# A helical minibinder against GTP cyclohydrolase 1

The target is bacterial GTP cyclohydrolase 1.

Target sequence: MDLKDAYAAIIEGVGEDLNRPGLQDTPKRAAKAFEYLCHGYEQDLDTVVNGALFPSNSDEMVIVKDIELYSLCEHHLLPFIGKAHVAYIPTGHVLGLSKIARIVDMYARRLQIQENLTQQIAQTVLDVTGASGVGVIIEAKHMCMMMRGVEKQNSVMKSSAMLGSFRNNESTRLEFLSLVK

Starting binder sequence: GDDDEAERDKVLMTIYDYSMIMIQIMIAALKKDKSNPDNKKRIKELKKYYKYFEKQLQRYEKKHQ

The two are predicted to dock like this:
């Protein structure tokens, strides 16, 4: 069963008429949107990185902040939208800066839990770069929270993952937090 | 650049379109379940979000004309 047929079945299952003008194209639109938002499952880490790992003697923190992310909550299949801040301390190699954002996108465009997304990004950056530490912070608004009541429309969920030196060294962690602000 | 902004806008438009579809499905399901008196309040709230997403989608469509 393809996704178009699945969405048609869902719409009929809730008692709607697929033949009414507002719904005729809805199964196709829903399927296309869902596939687009879940594109991360089709991506491969090695292809995303594409050899953009360069020798470097630098041991200074590298940070990419305000990386926009768009994801789907696995509990409700509703979107969450936010920003990721990613930092690492290199130990012989640096990753091309566009690749950090692409790693975020690859994991975000899936069915996700924000806390797991945060950890997956951190662990992957650590593994790919061999960094002495990685820090990741995600701030996001979840559509299910927005849609539960008007008084909660602006709630922001924050999550973090601190690996290696970011976990074990307070001055490194504080430097990261200062650069994110 | 302009290409980054266009790509970002495409993802946002997809999110808004998807959210509107999900809202239509949720409203239909709530209408089918007439046993819960809270459903009328819930439908009213969902319609507010639908209009918000619809306005945002129209805004981005005009931007890319």
């Amino acid at each position: 069963m393809d996704l178009k047929d699945a969405y048609a079945a869902i719409i009929e299952g809730v008692g709607e008429d697929l033949n009414r003008p507002g719904l005729q194209d809805t199964p196709k639109r829903a399927a296309k949107a869902f596939e687009y938002l879940c594109h991360g499952y089709e991506q491969d880490l090695d292809t995303v990185v594409n050899g953009a790992l360069f020798p470097s003697n630098s041991d200074e923190m590298v940070i990419v902040k305000d990386i926009e992310l768009y994801s789907l909550c696995e509990h409700h299949l509703l979107p969450f939208i936010g920003k990721a801040h990613v930092a690492y301390i290199p130990t012989g190699h640096v990753l091309g800066l566009s690749k950090i954002a692409r790693i975020v996108d690859m994991y975000a465009r899936r069915l996700q839990i924000q806390e797991n997304l945060t950890q997956q990004i951190a662990q992957t950056v650590l593994d790919v770069t061999g960094a002495s530490g990685v820090g990741v912070i995600i701030e996001a608004k979840h559509m299910c929270m927005m849609m539960r009541g008007v008084e909660k429309q602006n709630s922001v969920m924050k999550s973090s993952a601190m690996l290696g030196s970011f976990r074990n060294n307070e001055s490194t962690r504080l430097e990261f937090l200062s650069l994110v602000k | 650049g302009d290409d980054d902004e266009a790509e970002r806008d495409k993802v946002l438009m997809t999110i808004y379109d998807y959210s509107m579809i999900m809202i239509q499905i949720m409203i239909a399901a709530l209408k089918k379940d007439k046993s819960n008196p809270d459903n009328k309040k819930r439908i009213k709230e969902l319609k507010k979000y639908y209009k918000y997403f619809e306005k945002q989608l129209q805004r981005y469509e005009k931007k890319h004309q």

All structures and effects on binding described here are computed predictions, not laboratory measurements.

## The first helix and its surroundings

The starting design is the first parent, which a candidate replaces only by improving on it. The first candidate carries R8→I, T14→D and E45→A. Binder R8 forms a salt bridge with target E68, T14 rests against target A33, Y36 and L37, and E45, on the second helix, grazes target G149. With these edits, the binder is predicted to bind far less tightly. No reliable complex emerges, perhaps because a salt bridge is lost while a charge enters a nonpolar patch.

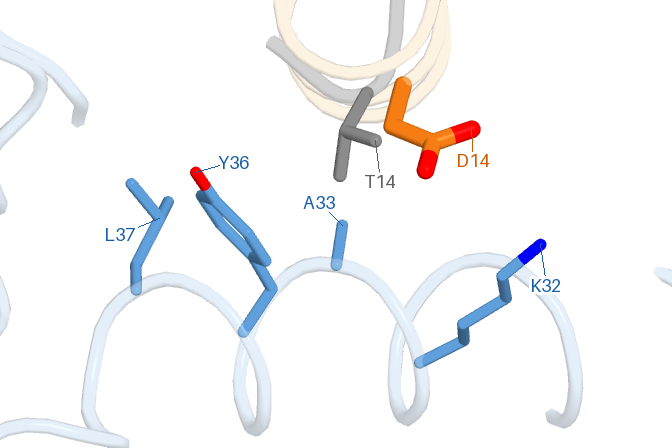
T14→D beside target A33, Y36 and L37, with the old side chain gray, the new one orange and target residues blue. The close-ups each come from a single predicted structure, whose polar contacts are dashed; a bond that most other predictions lack is treated as absent in the text.

The next candidate pairs Y18→R with A28→R. Binder Y18 lies among target A33, F34, L37, L72 and P79 and hydrogen-bonds to the L77 backbone, while A28 meets target V14 and E16. The variant shows much poorer predicted binding and has no dependable placement. Arginine is probably ill suited to the greasy pocket around Y18, though crowding at position 28 may contribute.

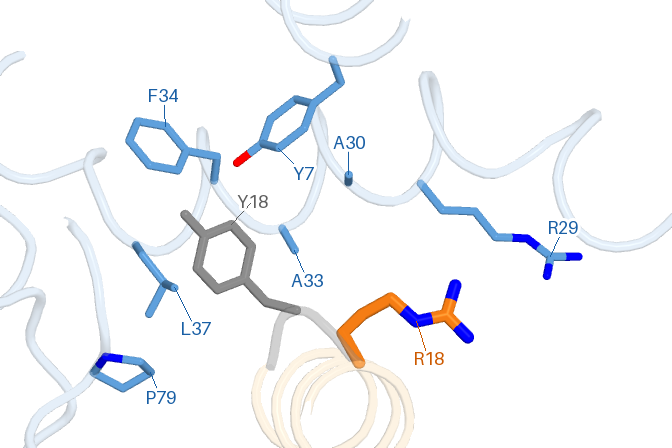
Y18→R among target A33, F34, L37 and P79.

R8→N, I25→Y and E45→D alter the bridge to target E68, an isoleucine lying on target I10 and I11, and the glancing contact with target G149. It seems from the prediction that this variant binds less strongly than the parent. Binder N8 touches E68 without a salt bridge, D45 has no lasting contact, and Y25 additionally reaches target Y7, while A28 loses target E16. The missing charge pair or the bulkier ring could be responsible.

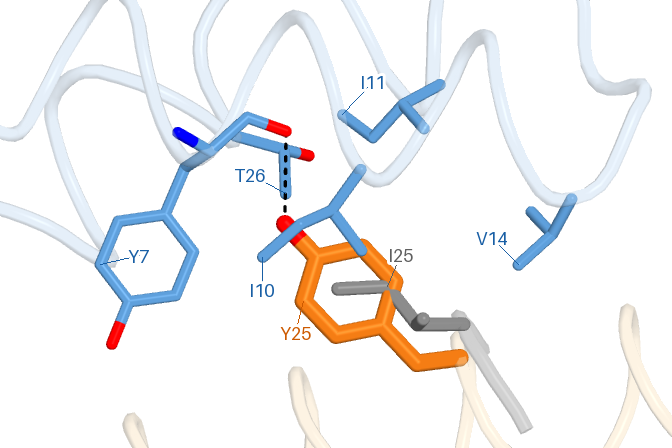
I25→Y near target Y7, I10 and I11.

I21→A shortens a side chain that sits against target T26, R29 and A30, and R42→F replaces one with no stable target contact. Swapped into the parent, the pair impairs predicted binding. Binder A21 only brushes T26 and A30, and F42 skims target R148 and G149. Binder Q24 gains contacts with target G22 and L23, but T14 loses target L37. Alanine likely leaves a gap that these gains cannot offset.

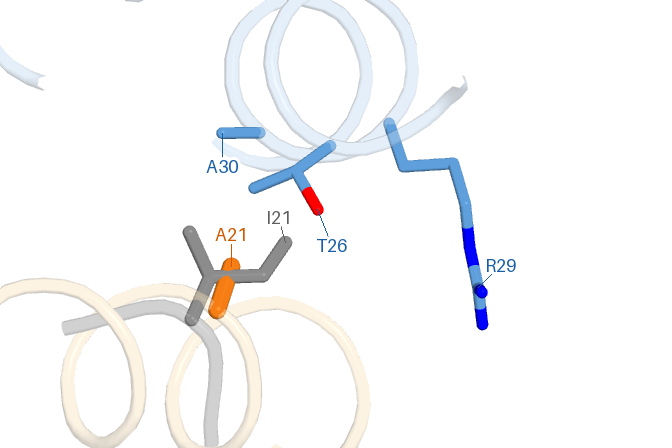
I21→A beside target T26, R29 and A30.

Another candidate combines I15→M, Y18→L and Q24→L. Binder I15 nestles against target L37, Y70, P79 and I81, Y18 fills the adjoining pocket, and Q24 hardly reaches target G22. Predicted affinity turns out far lower, with no trustworthy bound arrangement. All the replacements are hydrophobic, so shape or hydrogen bonding may matter here too: leucine has neither tyrosine's flat ring nor its hydroxyl.

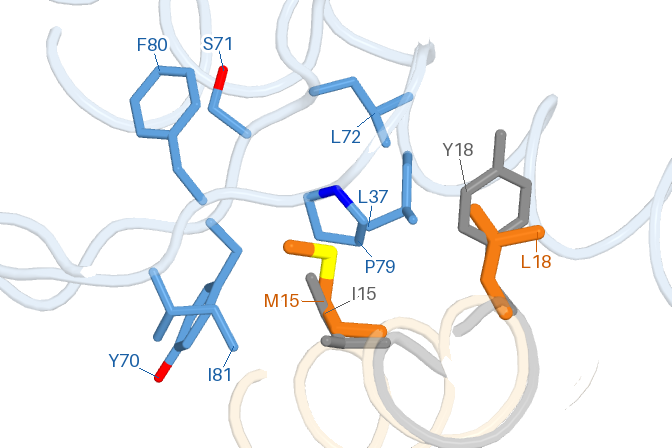
Y18→L and I15→M near target L37, Y70, P79 and I81.

T14→S, K32→Y and R42→Y come together next. Binder T14 covers target A33, Y36 and L37, K32 hydrogen-bonds to the target G13 backbone, and R42 has no regular partner. With these edits, the binder appears to bind far less tightly in the model. No convincing complex forms. Tyrosine may be unable to reproduce lysine's backbone bond, but the edits cannot be separated.

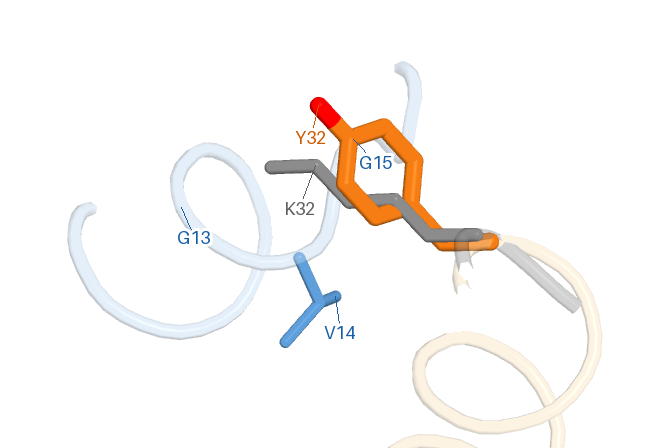
K32→Y beside target G13, V14 and G15.

## The middle of the first helix and neighbouring positions

I15→Y enlarges the residue on target L37, Y70, P79 and I81, and S19→F enlarges one that just grazes target P79, M143 and M147. The variant shows poorer predicted binding. Binder Y15 gives up I81, reaches target L72 and hydrogen-bonds to the target S71 backbone, while F19 settles against the residues serine grazed. Binder Y18, however, loses P79, which suggests that the added rings crowd it.

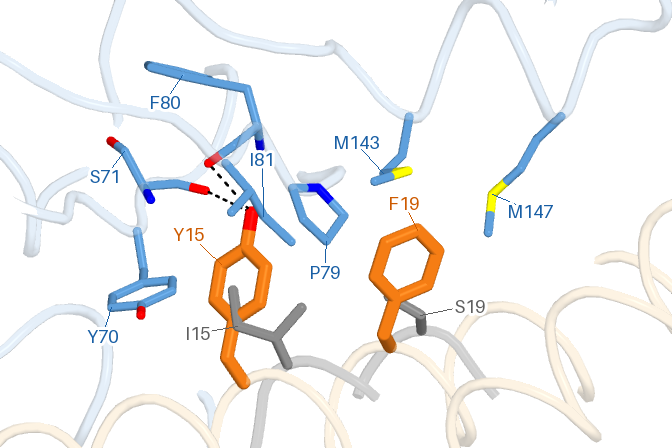
I15→Y and S19→F near target Y70, S71, P79, M143 and M147.

T14→S returns with S19→D and K32→R, changing the threonine on target A33, Y36 and L37, the serine near target P79, and the lysine bonded to target G13. This variant seems to bind about as strongly as the parent in the prediction, and the parent stays. Binder S14 keeps only a faint touch on A33, D19 lies against target P79 and M143, and R32 preserves the backbone bond while adding target V14. Binder Y18 trades target L37 and L72 for Y7 and A30. Gains and losses may cancel, and serine at 14 is evidently tolerable in some company.

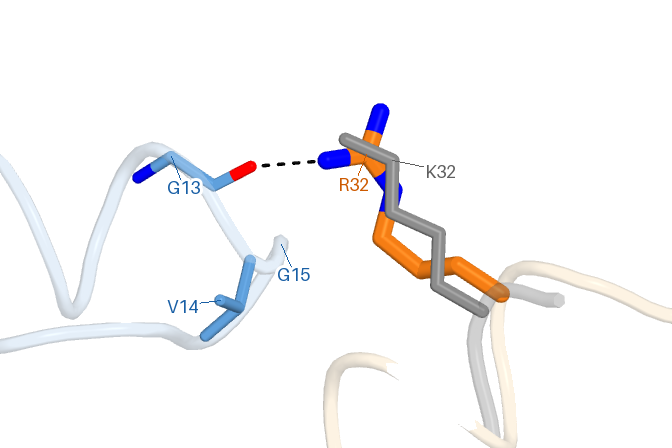
K32→R beside target G13, V14 and G15.

V11→T and T14→V exchange similarly shaped side chains. Binder V11 rests on target Y36 and Y70, and T14 on target A33, Y36 and L37. Placed in the parent, the edits boost predicted binding, and this candidate becomes the new parent. Both positions keep their neighbours, and T11 adds a hydrogen bond to Y36, although binder Y18 loses target L72. Plausibly the hydroxyl now sits where it has a partner, leaving a nonpolar side chain on the nonpolar patch; neither edit is tested alone.

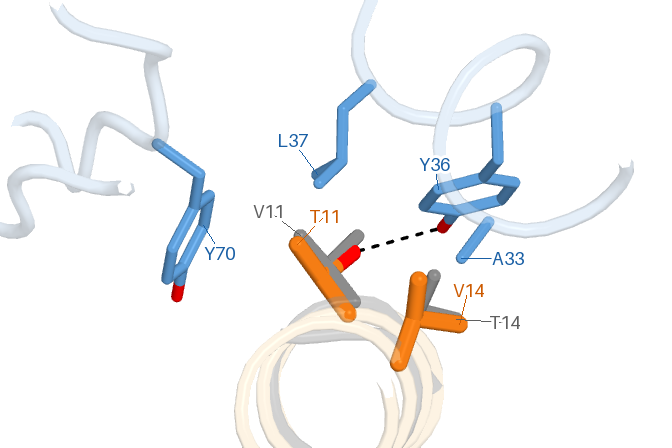
T14→V and V11→T against target A33, Y36, L37 and Y70.

I21→N, M22→D and A29→V follow. Binder I21 contacts target T26, R29 and A30, M22 contacts target L78, and A29 contacts target V14. Computed affinity turns out far lower, and the binder finds no reliable position. Burying polar groups in place of hydrophobic ones is a likely cost, and valine may also be too large at 29.

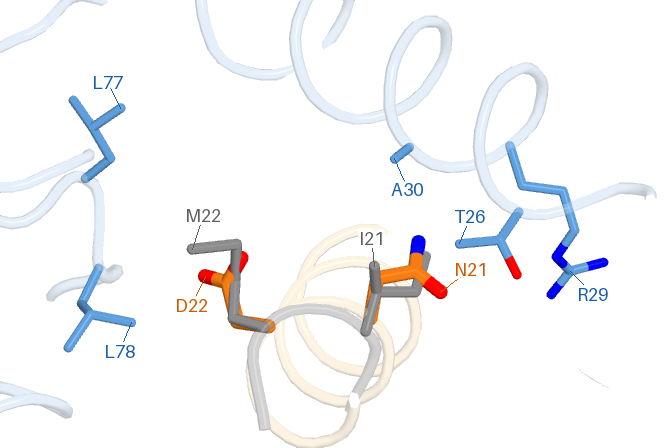
I21→N and M22→D near target T26, R29, A30 and L78.

## Contacts across both helices

V14→W replaces the binder valine on target A33, Y36 and L37, and E45→N removes a charge close to the like charge of target E151. With these edits, the binder is expected to bind less tightly. Binder W14 reaches target K32 but loses L37, N45 brushes target M146 and M147, and A28 loses target E16. Since removing repulsion should help, the likelier problem is that tryptophan is too large for this patch.

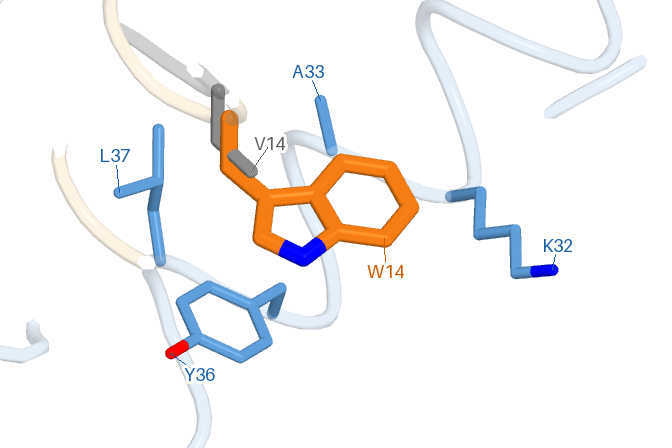
V14→W beside target K32, A33, Y36 and L37.

R8→K changes the binder residue lying against target E68, and L46→E changes one lying against target M147. The variant shows poorer computed binding. Binder K8 forms a salt bridge with E68 and E46 still touches M147, so no lost contact explains the result. A carboxylate against methionine may simply be less favorable than leucine.

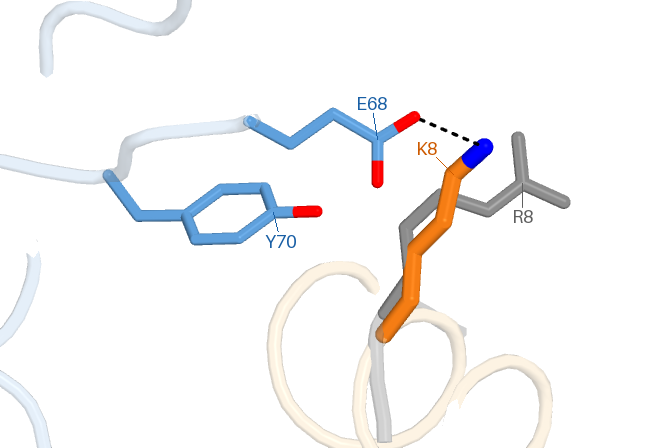
R8→K near target E68 and Y70.

K40→R, E45→H and Y49→W all fall on the second helix. Binder K40 has no persistent target contact, E45 sits near target E151, and Y49 touches target M146 and Q153 while hydrogen-bonding to the M146 backbone. It seems from the model that this variant binds more strongly, and it becomes the parent. Binder H45 lies against target M147 and G149 and hydrogen-bonds to the G149 backbone. W49 keeps the M146 bond and trades Q153 for M147, while R40 remains unengaged. Elsewhere, binder M26 loses M147 and Y18 loses a hydrogen bond to target Y7. Relief of repulsion and better cover of the methionines probably outweigh these losses, though the credit cannot be divided.

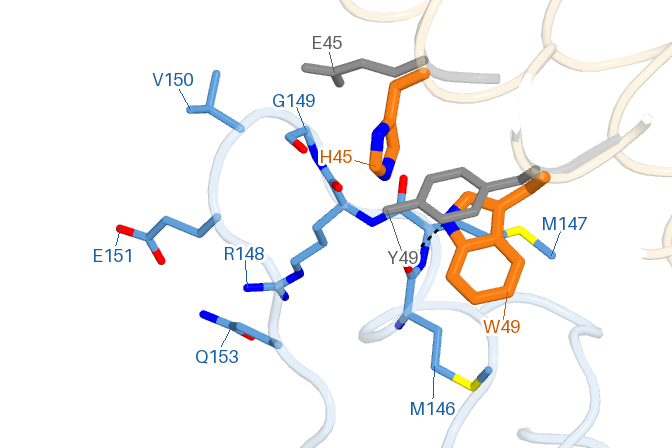
Y49→W and E45→H near target M146, M147, G149 and E151.

N36→S in the binder's loop joins K55→R and E61→Q on its second helix, where none of the old residues holds steady contact with the target. Swapped into the parent, they leave predicted binding essentially unaltered and are not kept. The replacements also stay clear of the target, which likely explains the indifference.

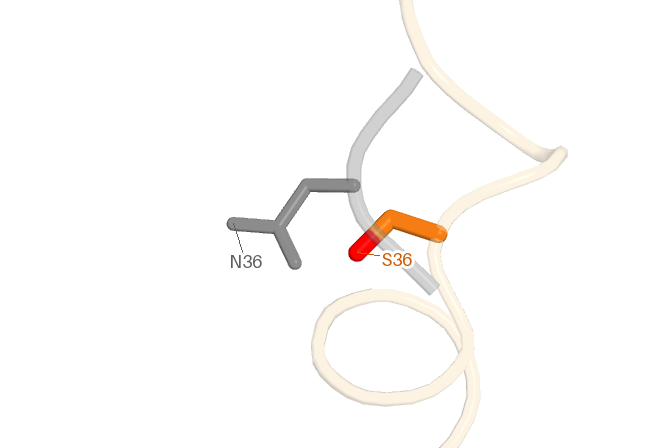
N36→S, with no target residue close enough to be drawn.

V14→A, Y18→K and A29→V return to the first helix. Binder V14 rests on target A33, Y36 and L37, Y18 occupies the pocket by target F34 and P79, and A29 meets target V14. Predicted affinity turns out far lower, with no credible complex, and the parent stands. Lysine in the hydrophobic pocket is a likely cause, although lost packing at 14 and crowding at 29 remain possible.

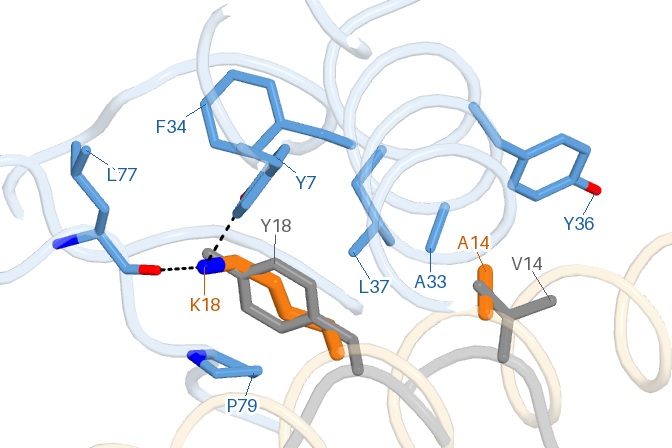
Y18→K and V14→A near target A33, F34, L37 and P79.

## The interface as a whole

The best design carries V11→T, T14→V, K40→R, E45→H and Y49→W. It is predicted to bind far better than the start, with a confidently modelled interface.

Final binder sequence: GDDDEAERDKTLMVIYDYSMIMIQIMIAALKKDKSNPDNRKRIKHLKKWYKYFEKQLQRYEKKHQ

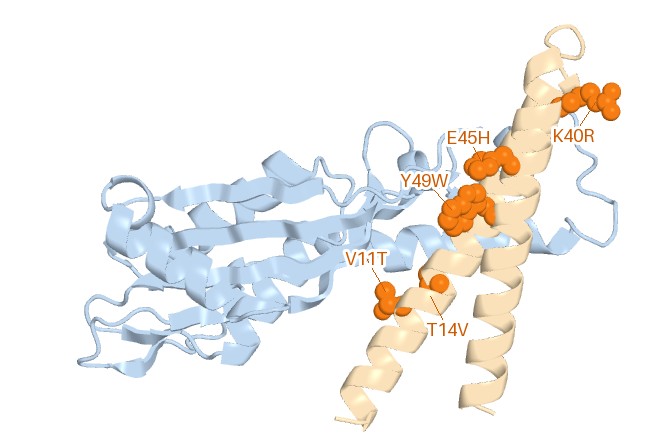
The final complex, with the target pale blue, the binder pale orange and side chains that differ from the start as orange spheres.

The predictions favor a closely fitted hydrophobic stripe on the binder's first helix: V14, I15, Y18, I21, M22 and I25, with small residues at 28 and 29. Y18 appears central, since every candidate replacing it fares far worse, though always alongside other edits. Polar binder residues border the stripe: T11 bonds to target Y36, R8 and D17 pair with target E68 and R29, and lysine or arginine at 32 reaches the target G13 backbone.

On the second helix, the predictions favor binder H45, L46, W49 and F53 over the target's methionine patch of M143, M146 and M147, with H45 and W49 also bonding to backbone. They disfavor candidates that put charges at binder positions 14, 18, 22 or 46, large rings at 14, 15 or 25, or a small or polar side chain at 21.